Client: The site mixes greasy side chains with charged and polar ones, so a binder has to cover hydrocarbon without stranding groups that need water or a partner. The target is a putative quinol monooxygenase from an unclassified Sphingomonas.

Target: MRAKAEPRRAIRMYAKELSWRCAASLVLRTRPRVQVNKGNEAMAKVALLIEMNAKPGKEAEVEAFLAKEASLVAGEPGTLTWHAAKIEGETGVYRVFDTFVDEAARDAHLNGPAGQEFFDKAGELFSESKMSRLQVVAHK

Starting nanobody: DVQLVESGGGLVQPGGSLRLSCAASESLSSEDIIAWYRQGPGEQRELVAVILWGDTTFYADSVKGRFTISRDNAKNMVYLLMSNLRPEDTAVYYCNRGFARPWGQGTQVTVSS

Predicted structure:
Amino acid sequence: MRAKAEPRRAIRMYAKELSWRCAASLVLRTRPRVQVNKGNEAMAKVALLIEMNAKPGKEAEVEAFLAKEASLVAGEPGTLTWHAAKIEGETGVYRVFDTFVDEAARDAHLNGPAGQEFFDKAGELFSESKMSRLQVVAHK
Amino acid sequence: DVQLVESGGGLVQPGGSLRLSCAASESLSSEDIIAWYRQGPGEQRELVAVILWGDTTFYADSVKGRFTISRDNAKNMVYLLMSNLRPEDTAVYYCNRGFARPWGQGTQVTVSS
């Protein structure tokens, strides 16, 4: 009958497992539209700036944490850029700047594994942190 | 900027409950991020709970299932409802907007039999 049901087998697998049903009739159904509407790449529309001061003696652990965050973010399709850096000439002062295709992508980042890891570790690693939601006004 | 004042702490027996309050000096909105932190004797300050824009909440593992953060923007208040308190929850509790300084004086919670 139909439909090979592989790509999105998430929905039928609750009754038991899987009935890989296909999308022949589902393929014709309207699907959520993906926003992408311009040339070669999705444009960054929103961003986060995160300012963090490591607790004294936690600097190595903070940098290991930031490396783990980078690996978690790599799996996020709507996170376009992500950079973590430290302030030159200061000990333990860090900034993260990341950009997203839209607000939904930014929310997904915060609600996903990267956000959870940040909130789980923040009290252990940082004496202070600040998170600012930004709208992108220019990029190249 | 916005001043936040913590209140509602006190002495409580293990297993008891308290509700902490965080009163803001200016209007709060659903776009504000508010977090509760705590600092026990001789310890560093640690994150307890966060309420983000859209009222999404996050909790430290040590308090999940026992603490609930909420807000009432009409009253410019954020609350931390603490249930099933343990001696390890003894700390000064602080609320903060946007994870930023300055910190208030906090409110002491002491859990002791």

Consultant: Every structure and binding effect here is a computed prediction, not an experimental finding. Numbering runs sequentially along each chain. Initially, the nanobody's Leu47, Val50, Leu52, Phe58 and Phe99 gather around target Phe119, while its Glu31 and Arg101 form salt bridges with target Arg133 and Glu128, respectively.

Client: In the nanobody's CDR2, Phe58 rests on target Gln116 and Phe119. Would the Phe58 to Trp mutant bind less well?

Consultant: No, it is predicted to bind about as well, so the starting design remains the current lead. The pose shifts, and the indole keeps both contacts and adds a hydrogen bond to target Asp120, apparently without net benefit.

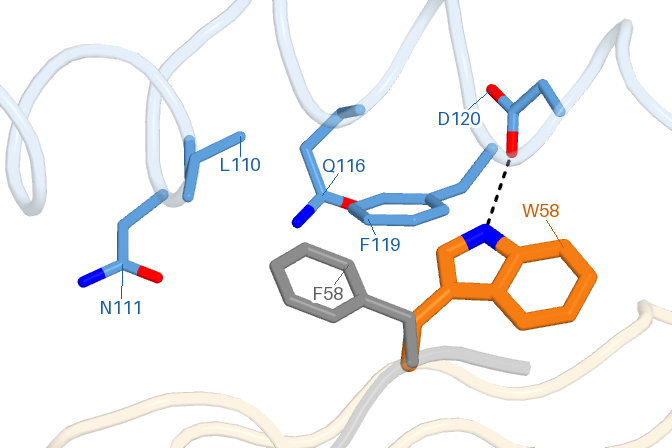
Phe58 to Trp, with the old side chain gray, the new one orange and target residues, including Gln116, Phe119 and Asp120, blue. Each close-up shows one of several predicted models, with close polar atoms joined by dashes; the text goes by what most predictions agree on, which may be fewer bonds.

Client: Phe99 in CDR3 touches target Phe119 and Met131. How should Phe99 to Glu rank?

Consultant: Below the current lead in predicted binding. No reliable pose emerges, plausibly because a carboxylate suits those nonpolar partners poorly.

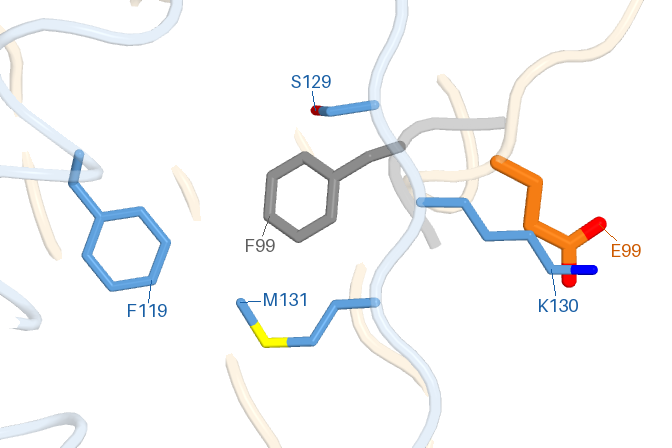
Phe99 to Glu, overlaid on the earlier pose, near target Phe119 and Met131.

Client: Gly98 in CDR3 grazes target Ser129 and Met131. Is Gly98 to Trp expected to keep, gain or lose binding?

Consultant: It is expected to gain a great deal, and becomes the current lead. In a shifted pose, Trp98 lies against target Phe118, Phe119, Ala122 and Ser129, hydrogen bonding to that serine. The indole probably fills space that glycine leaves empty. Binder Phe99 leaves target Phe119 and picks up Phe126 and Ser127, while binder Phe58 reaches target Gly115.

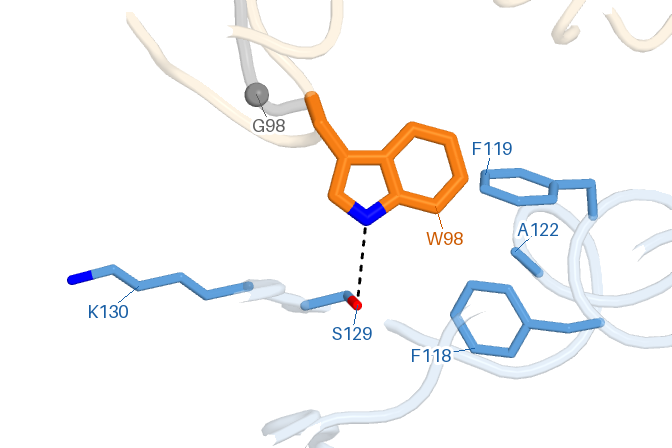
Gly98 to Trp near target Phe118, Phe119, Ala122 and Ser129, with the old binder overlaid on the new pose.

Client: Tyr59 in CDR2 skims target Gln116 and Asp120. Does Tyr59 to Arg enhance affinity?

Consultant: No, predicted affinity is comparable, and Tyr59 stays. Arginine skims the same pair, perhaps too loosely for its charge to help.

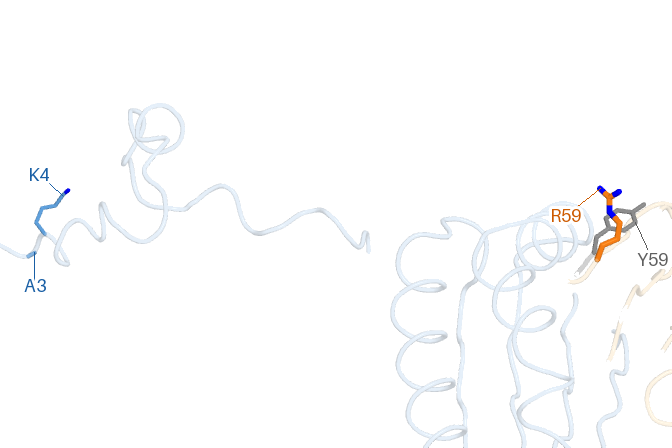
Tyr59 to Arg, with target Ala3 and Lys4.

Client: Ser30 in CDR1 has no stable target partner. Does Ser30 to Thr damage the interface?

Consultant: No, binding is predicted to hold, though the mutation is not kept. Threonine only brushes target Arg133, suggesting a peripheral position.

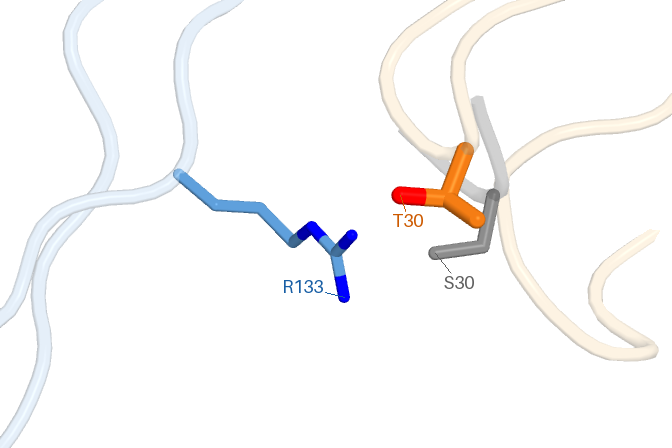
Ser30 to Thr, with target Arg133.

Client: Leu52 in CDR2 sits against target Leu110 and Phe119. Is binding better after Leu52 to Lys, or not?

Consultant: It is predicted to be far worse, with no dependable pose. Burying a charge between those hydrophobic residues probably costs too much lost hydration.

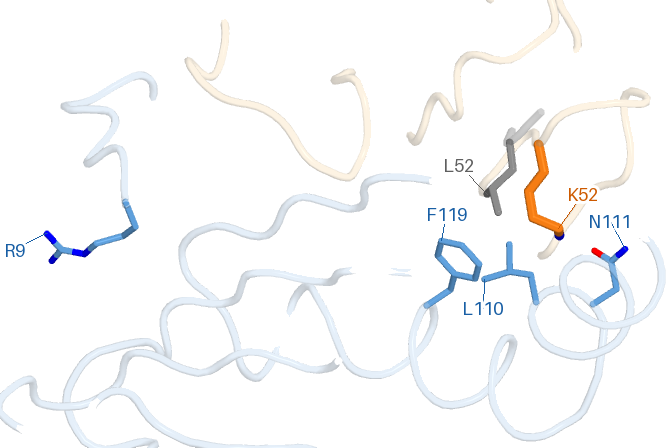
Leu52 to Lys, with target Leu110, Asn111 and Phe119.

Client: Binder Phe99 now lies along target Ala122 and the stretch from Phe126 to Ser129. Would Phe99 to Leu bind less well?

Consultant: No, about as well in the model, and Phe99 stays. Leucine keeps only target Glu128 and Ser129, and binder Trp98 loses its hydrogen bond. A fairly large hydrocarbon seems sufficient even without a ring.

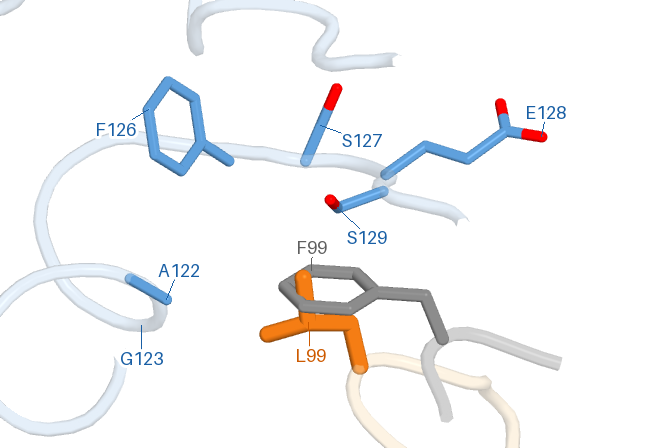
Phe99 to Leu, with target Ala122, Phe126, Glu128 and Ser129.

Client: Back at binder Tyr59, with its faint contacts to target Gln116 and Asp120, where does Tyr59 to Gln rank?

Consultant: Level with the current lead in predicted binding, so nothing changes. Glutamine just grazes target Asp120, again suggesting that this side chain contributes little.

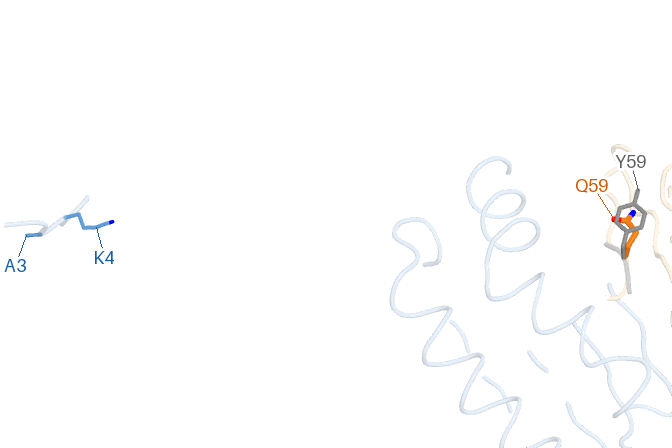
Tyr59 to Gln, with target Ala3 and Lys4.

Client: Phe99 to Thr replaces the ring lying on target Ala122 and Phe126 through Ser129. Should it keep, gain or lose binding?

Consultant: It is expected to lose heavily. The pose moves and threonine retains only target Ser129. Binder Trp98 gains target Met131 but loses its hydrogen bond, and binder Phe58 leaves target Gly115. Threonine is probably too short and polar here.

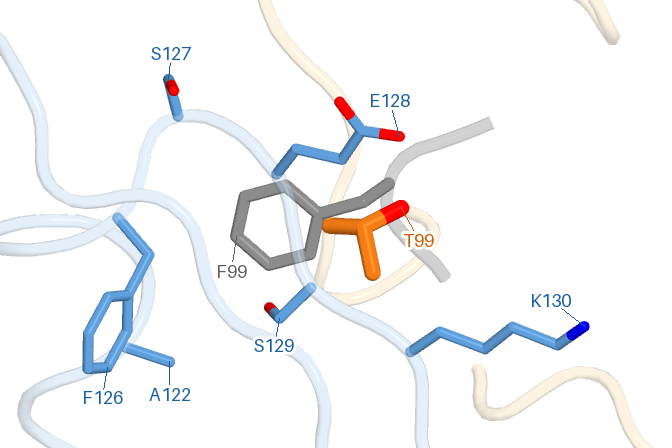
Phe99 to Thr, with target Ala122, Phe126 and Ser129.

Client: Val50 in CDR2 presses against target Phe119. Does the Val50 to Ser mutant show enhanced affinity?

Consultant: No, predicted affinity is greatly diminished, and the pose becomes uncertain. Serine probably leaves a gap and offers a hydroxyl where the target's ring prefers methyl groups.

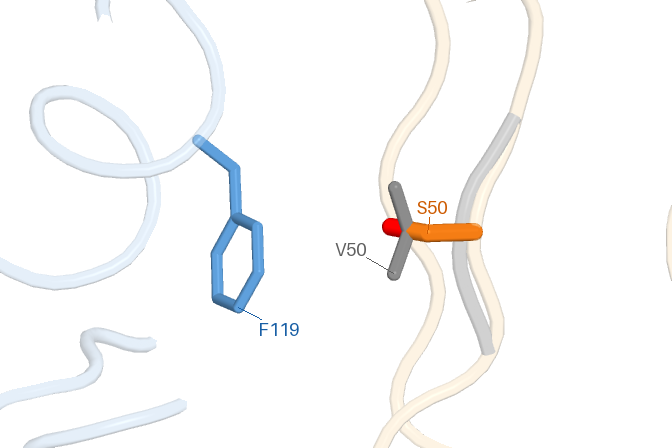
Val50 to Ser, overlaid on the earlier pose, with target Phe119.

Client: Returning to the binder ring on target Ala122 and Phe126 through Ser129, does Phe99 to Tyr damage the interface?

Consultant: Yes, predicted binding suffers badly. Tyrosine touches target Ala122, Glu128 and Ser129 and hydrogen bonds to the backbone of Ala122 and Gly123. However, it gives up target Phe126 and Ser127, and binder Phe58 loses target Gly115. The new bonds may not repay the cost of dehydrating and accommodating a hydroxyl.

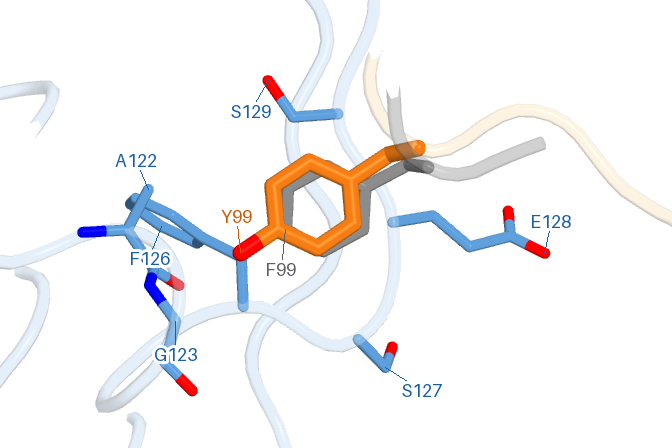
Phe99 to Tyr, with target Ala122, Gly123 and Phe126.

Client: Phe99 to Ala takes the ring away from those same partners. Is binding better, or not?

Consultant: It is predicted to be worse. In an altered pose, alanine merely brushes target Ala122, Gly123, Phe126 and Ser129, probably too small to fill the space. Binder Leu52 leaves target Leu110, binder Phe58 trades target Gly115 for Asn111, and binder Trp98 loses its hydrogen bond.

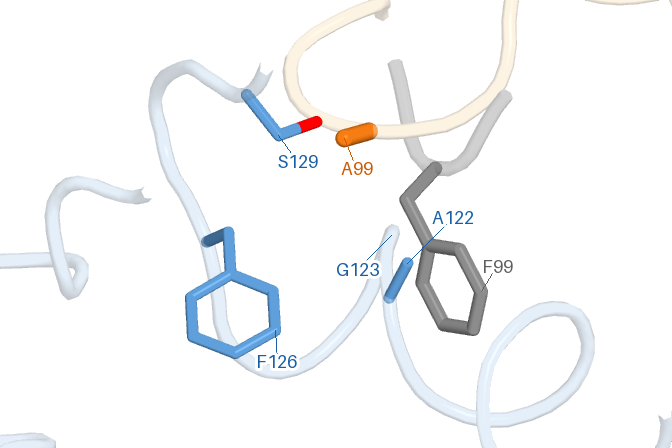
Phe99 to Ala near target Ala122, Gly123, Phe126 and Ser129, with the old binder overlaid on the new pose.

Client: Thr57 in CDR2 only just reaches target Lys4. Would the Thr57 to Ile mutant bind less well?

Consultant: No, it is predicted to bind far better, and becomes the current lead. The pose shifts, and the Ile57 backbone hydrogen bonds to target Asn111 and Gln116. Binder Thr56 takes over from Leu52 against target Leu110, binder Phe58 exchanges target Gly115 for Asp120, and binder Trp98 loses its hydrogen bond. Since the new bonds use the backbone, isoleucine may help indirectly, by changing how the loop sits.

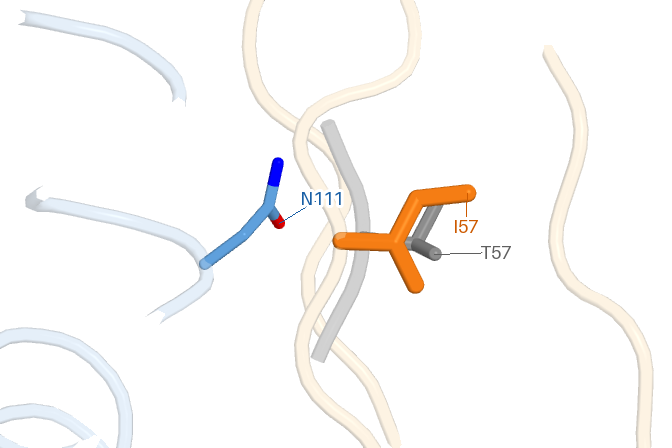
Thr57 to Ile near target Asn111, with the old binder overlaid on the new pose.

Client: Trp53 in CDR2 covers target Leu48, Leu110, Met131 and Arg133 and hydrogen bonds to Asp107. How should Trp53 to Phe rank?

Consultant: Far below the current lead in computed binding. Phenylalanine keeps only target Arg133, and binder Thr56 loses target Leu110. The smaller ring lacks the indole NH and apparently cannot span the hydrophobic patch.

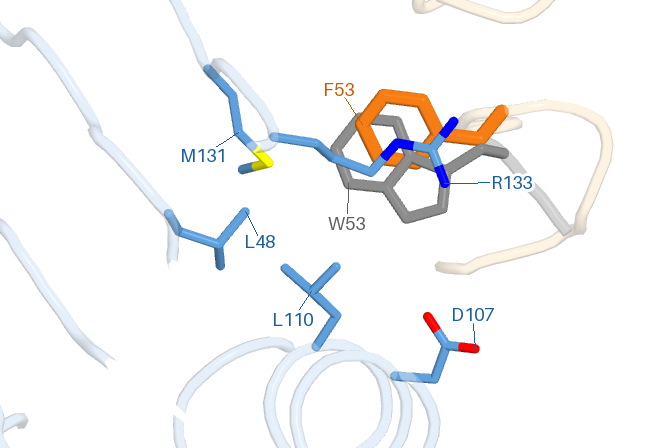
Trp53 to Phe, with target Leu48, Asp107, Leu110, Met131 and Arg133.

Client: Thr56 in CDR2 hydrogen bonds to target Asp107 and touches Leu110. Will Thr56 to Ile keep, gain or lose binding?

Consultant: It is expected to gain, and becomes the current lead. Isoleucine rests against target Asp107, Leu110 and Asn111, while binder Trp98 parts from target Ser129. The broader packing probably outweighs threonine's lost hydrogen bond.

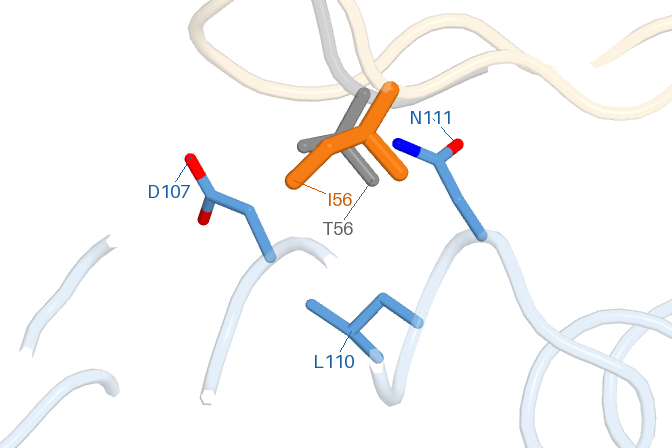
Thr56 to Ile, with target Asp107, Leu110 and Asn111.

Client: Binder Phe58 now contacts target Gln116, Phe119 and Asp120. Does Phe58 to Ile enhance affinity?

Consultant: No, modelled affinity is diminished. Isoleucine keeps the first two but misses target Asp120. Binder Leu47 meets target Phe119 and the binder's Tyr59 backbone bonds to target Gln116, yet binder Trp53 and Ile57 lose their hydrogen bonds to target Asp107 and Gln116, respectively. A flat ring seems to fit better, consistent with tryptophan being tolerated.

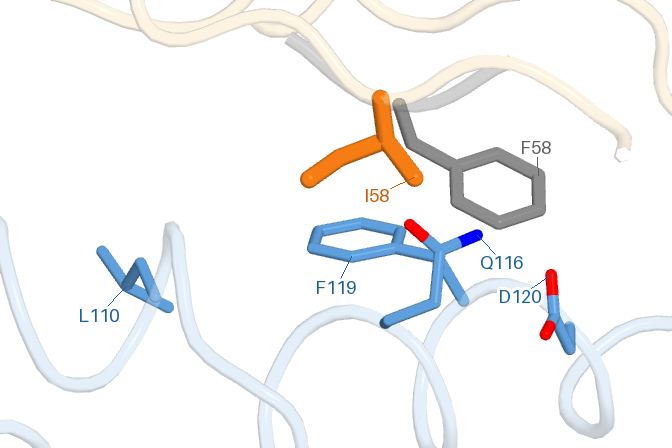
Phe58 to Ile, with target Gln116, Phe119 and Asp120.

Client: Binder Ser30 now grazes target Arg133. Does Ser30 to Gly harm the interface?

Consultant: No, binding is expected to hold, and Ser30 stays. Glycine makes no lasting contact, so that light touch appears dispensable.

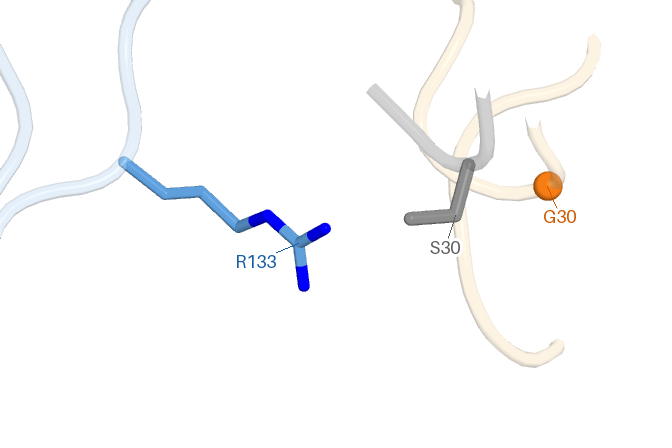
Ser30 to Gly, with target Arg133.

Client: Binder Trp98 sits against target Phe118, Phe119 and Ala122. Is binding better after Trp98 to Tyr?

Consultant: No, it is predicted to be worse. Tyrosine retains only target Phe119, and binder Ile57 loses its backbone bond to target Gln116. A single ring probably covers too little of the helix.

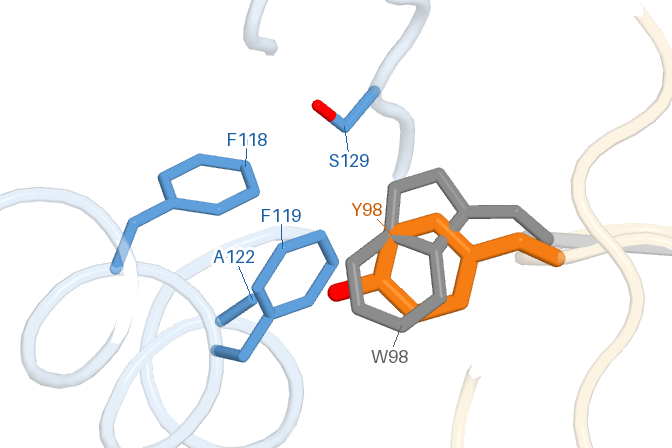
Trp98 to Tyr, with target Phe118, Phe119 and Ala122.

Client: Which design comes out best?

Consultant: The one carrying Gly98 to Trp, Thr57 to Ile and Thr56 to Ile. It is predicted to bind far better than the start, with a confidently modelled interface.

Final nanobody: DVQLVESGGGLVQPGGSLRLSCAASESLSSEDIIAWYRQGPGEQRELVAVILWGDIIFYADSVKGRFTISRDNAKNMVYLLMSNLRPEDTAVYYCNRWFARPWGQGTQVTVSS

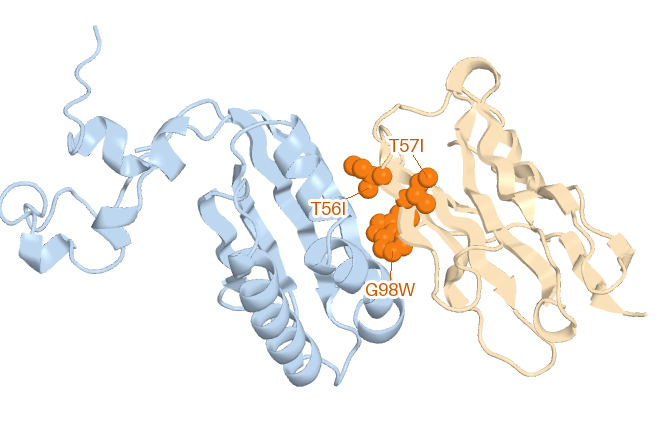
The final complex, with the target pale blue, the binder pale orange and the changed side chains as orange spheres.

Client: So what does this target want from a binder?

Consultant: The predictions favor broad hydrophobic cover over target Leu110, Phe118, Phe119 and Met131. On the binder, that means tryptophan at 53 and 98, aliphatic side chains at 50, 52 and 56, an aromatic ring at 58, and phenylalanine or leucine at 99. They also favor isoleucine at 57, whose backbone bonds to target Gln116. Binder positions 30 and 59 look tolerant, while the value of Glu31's salt bridge to target Arg133 is untested.

They argue against smaller rings at binder positions 53 and 98, a charge at 52, a small polar residue at 50, and small, charged or hydroxyl-bearing side chains at 99. An added hydrogen bond alone does not assure better predicted binding, so keep the nonpolar packing intact first.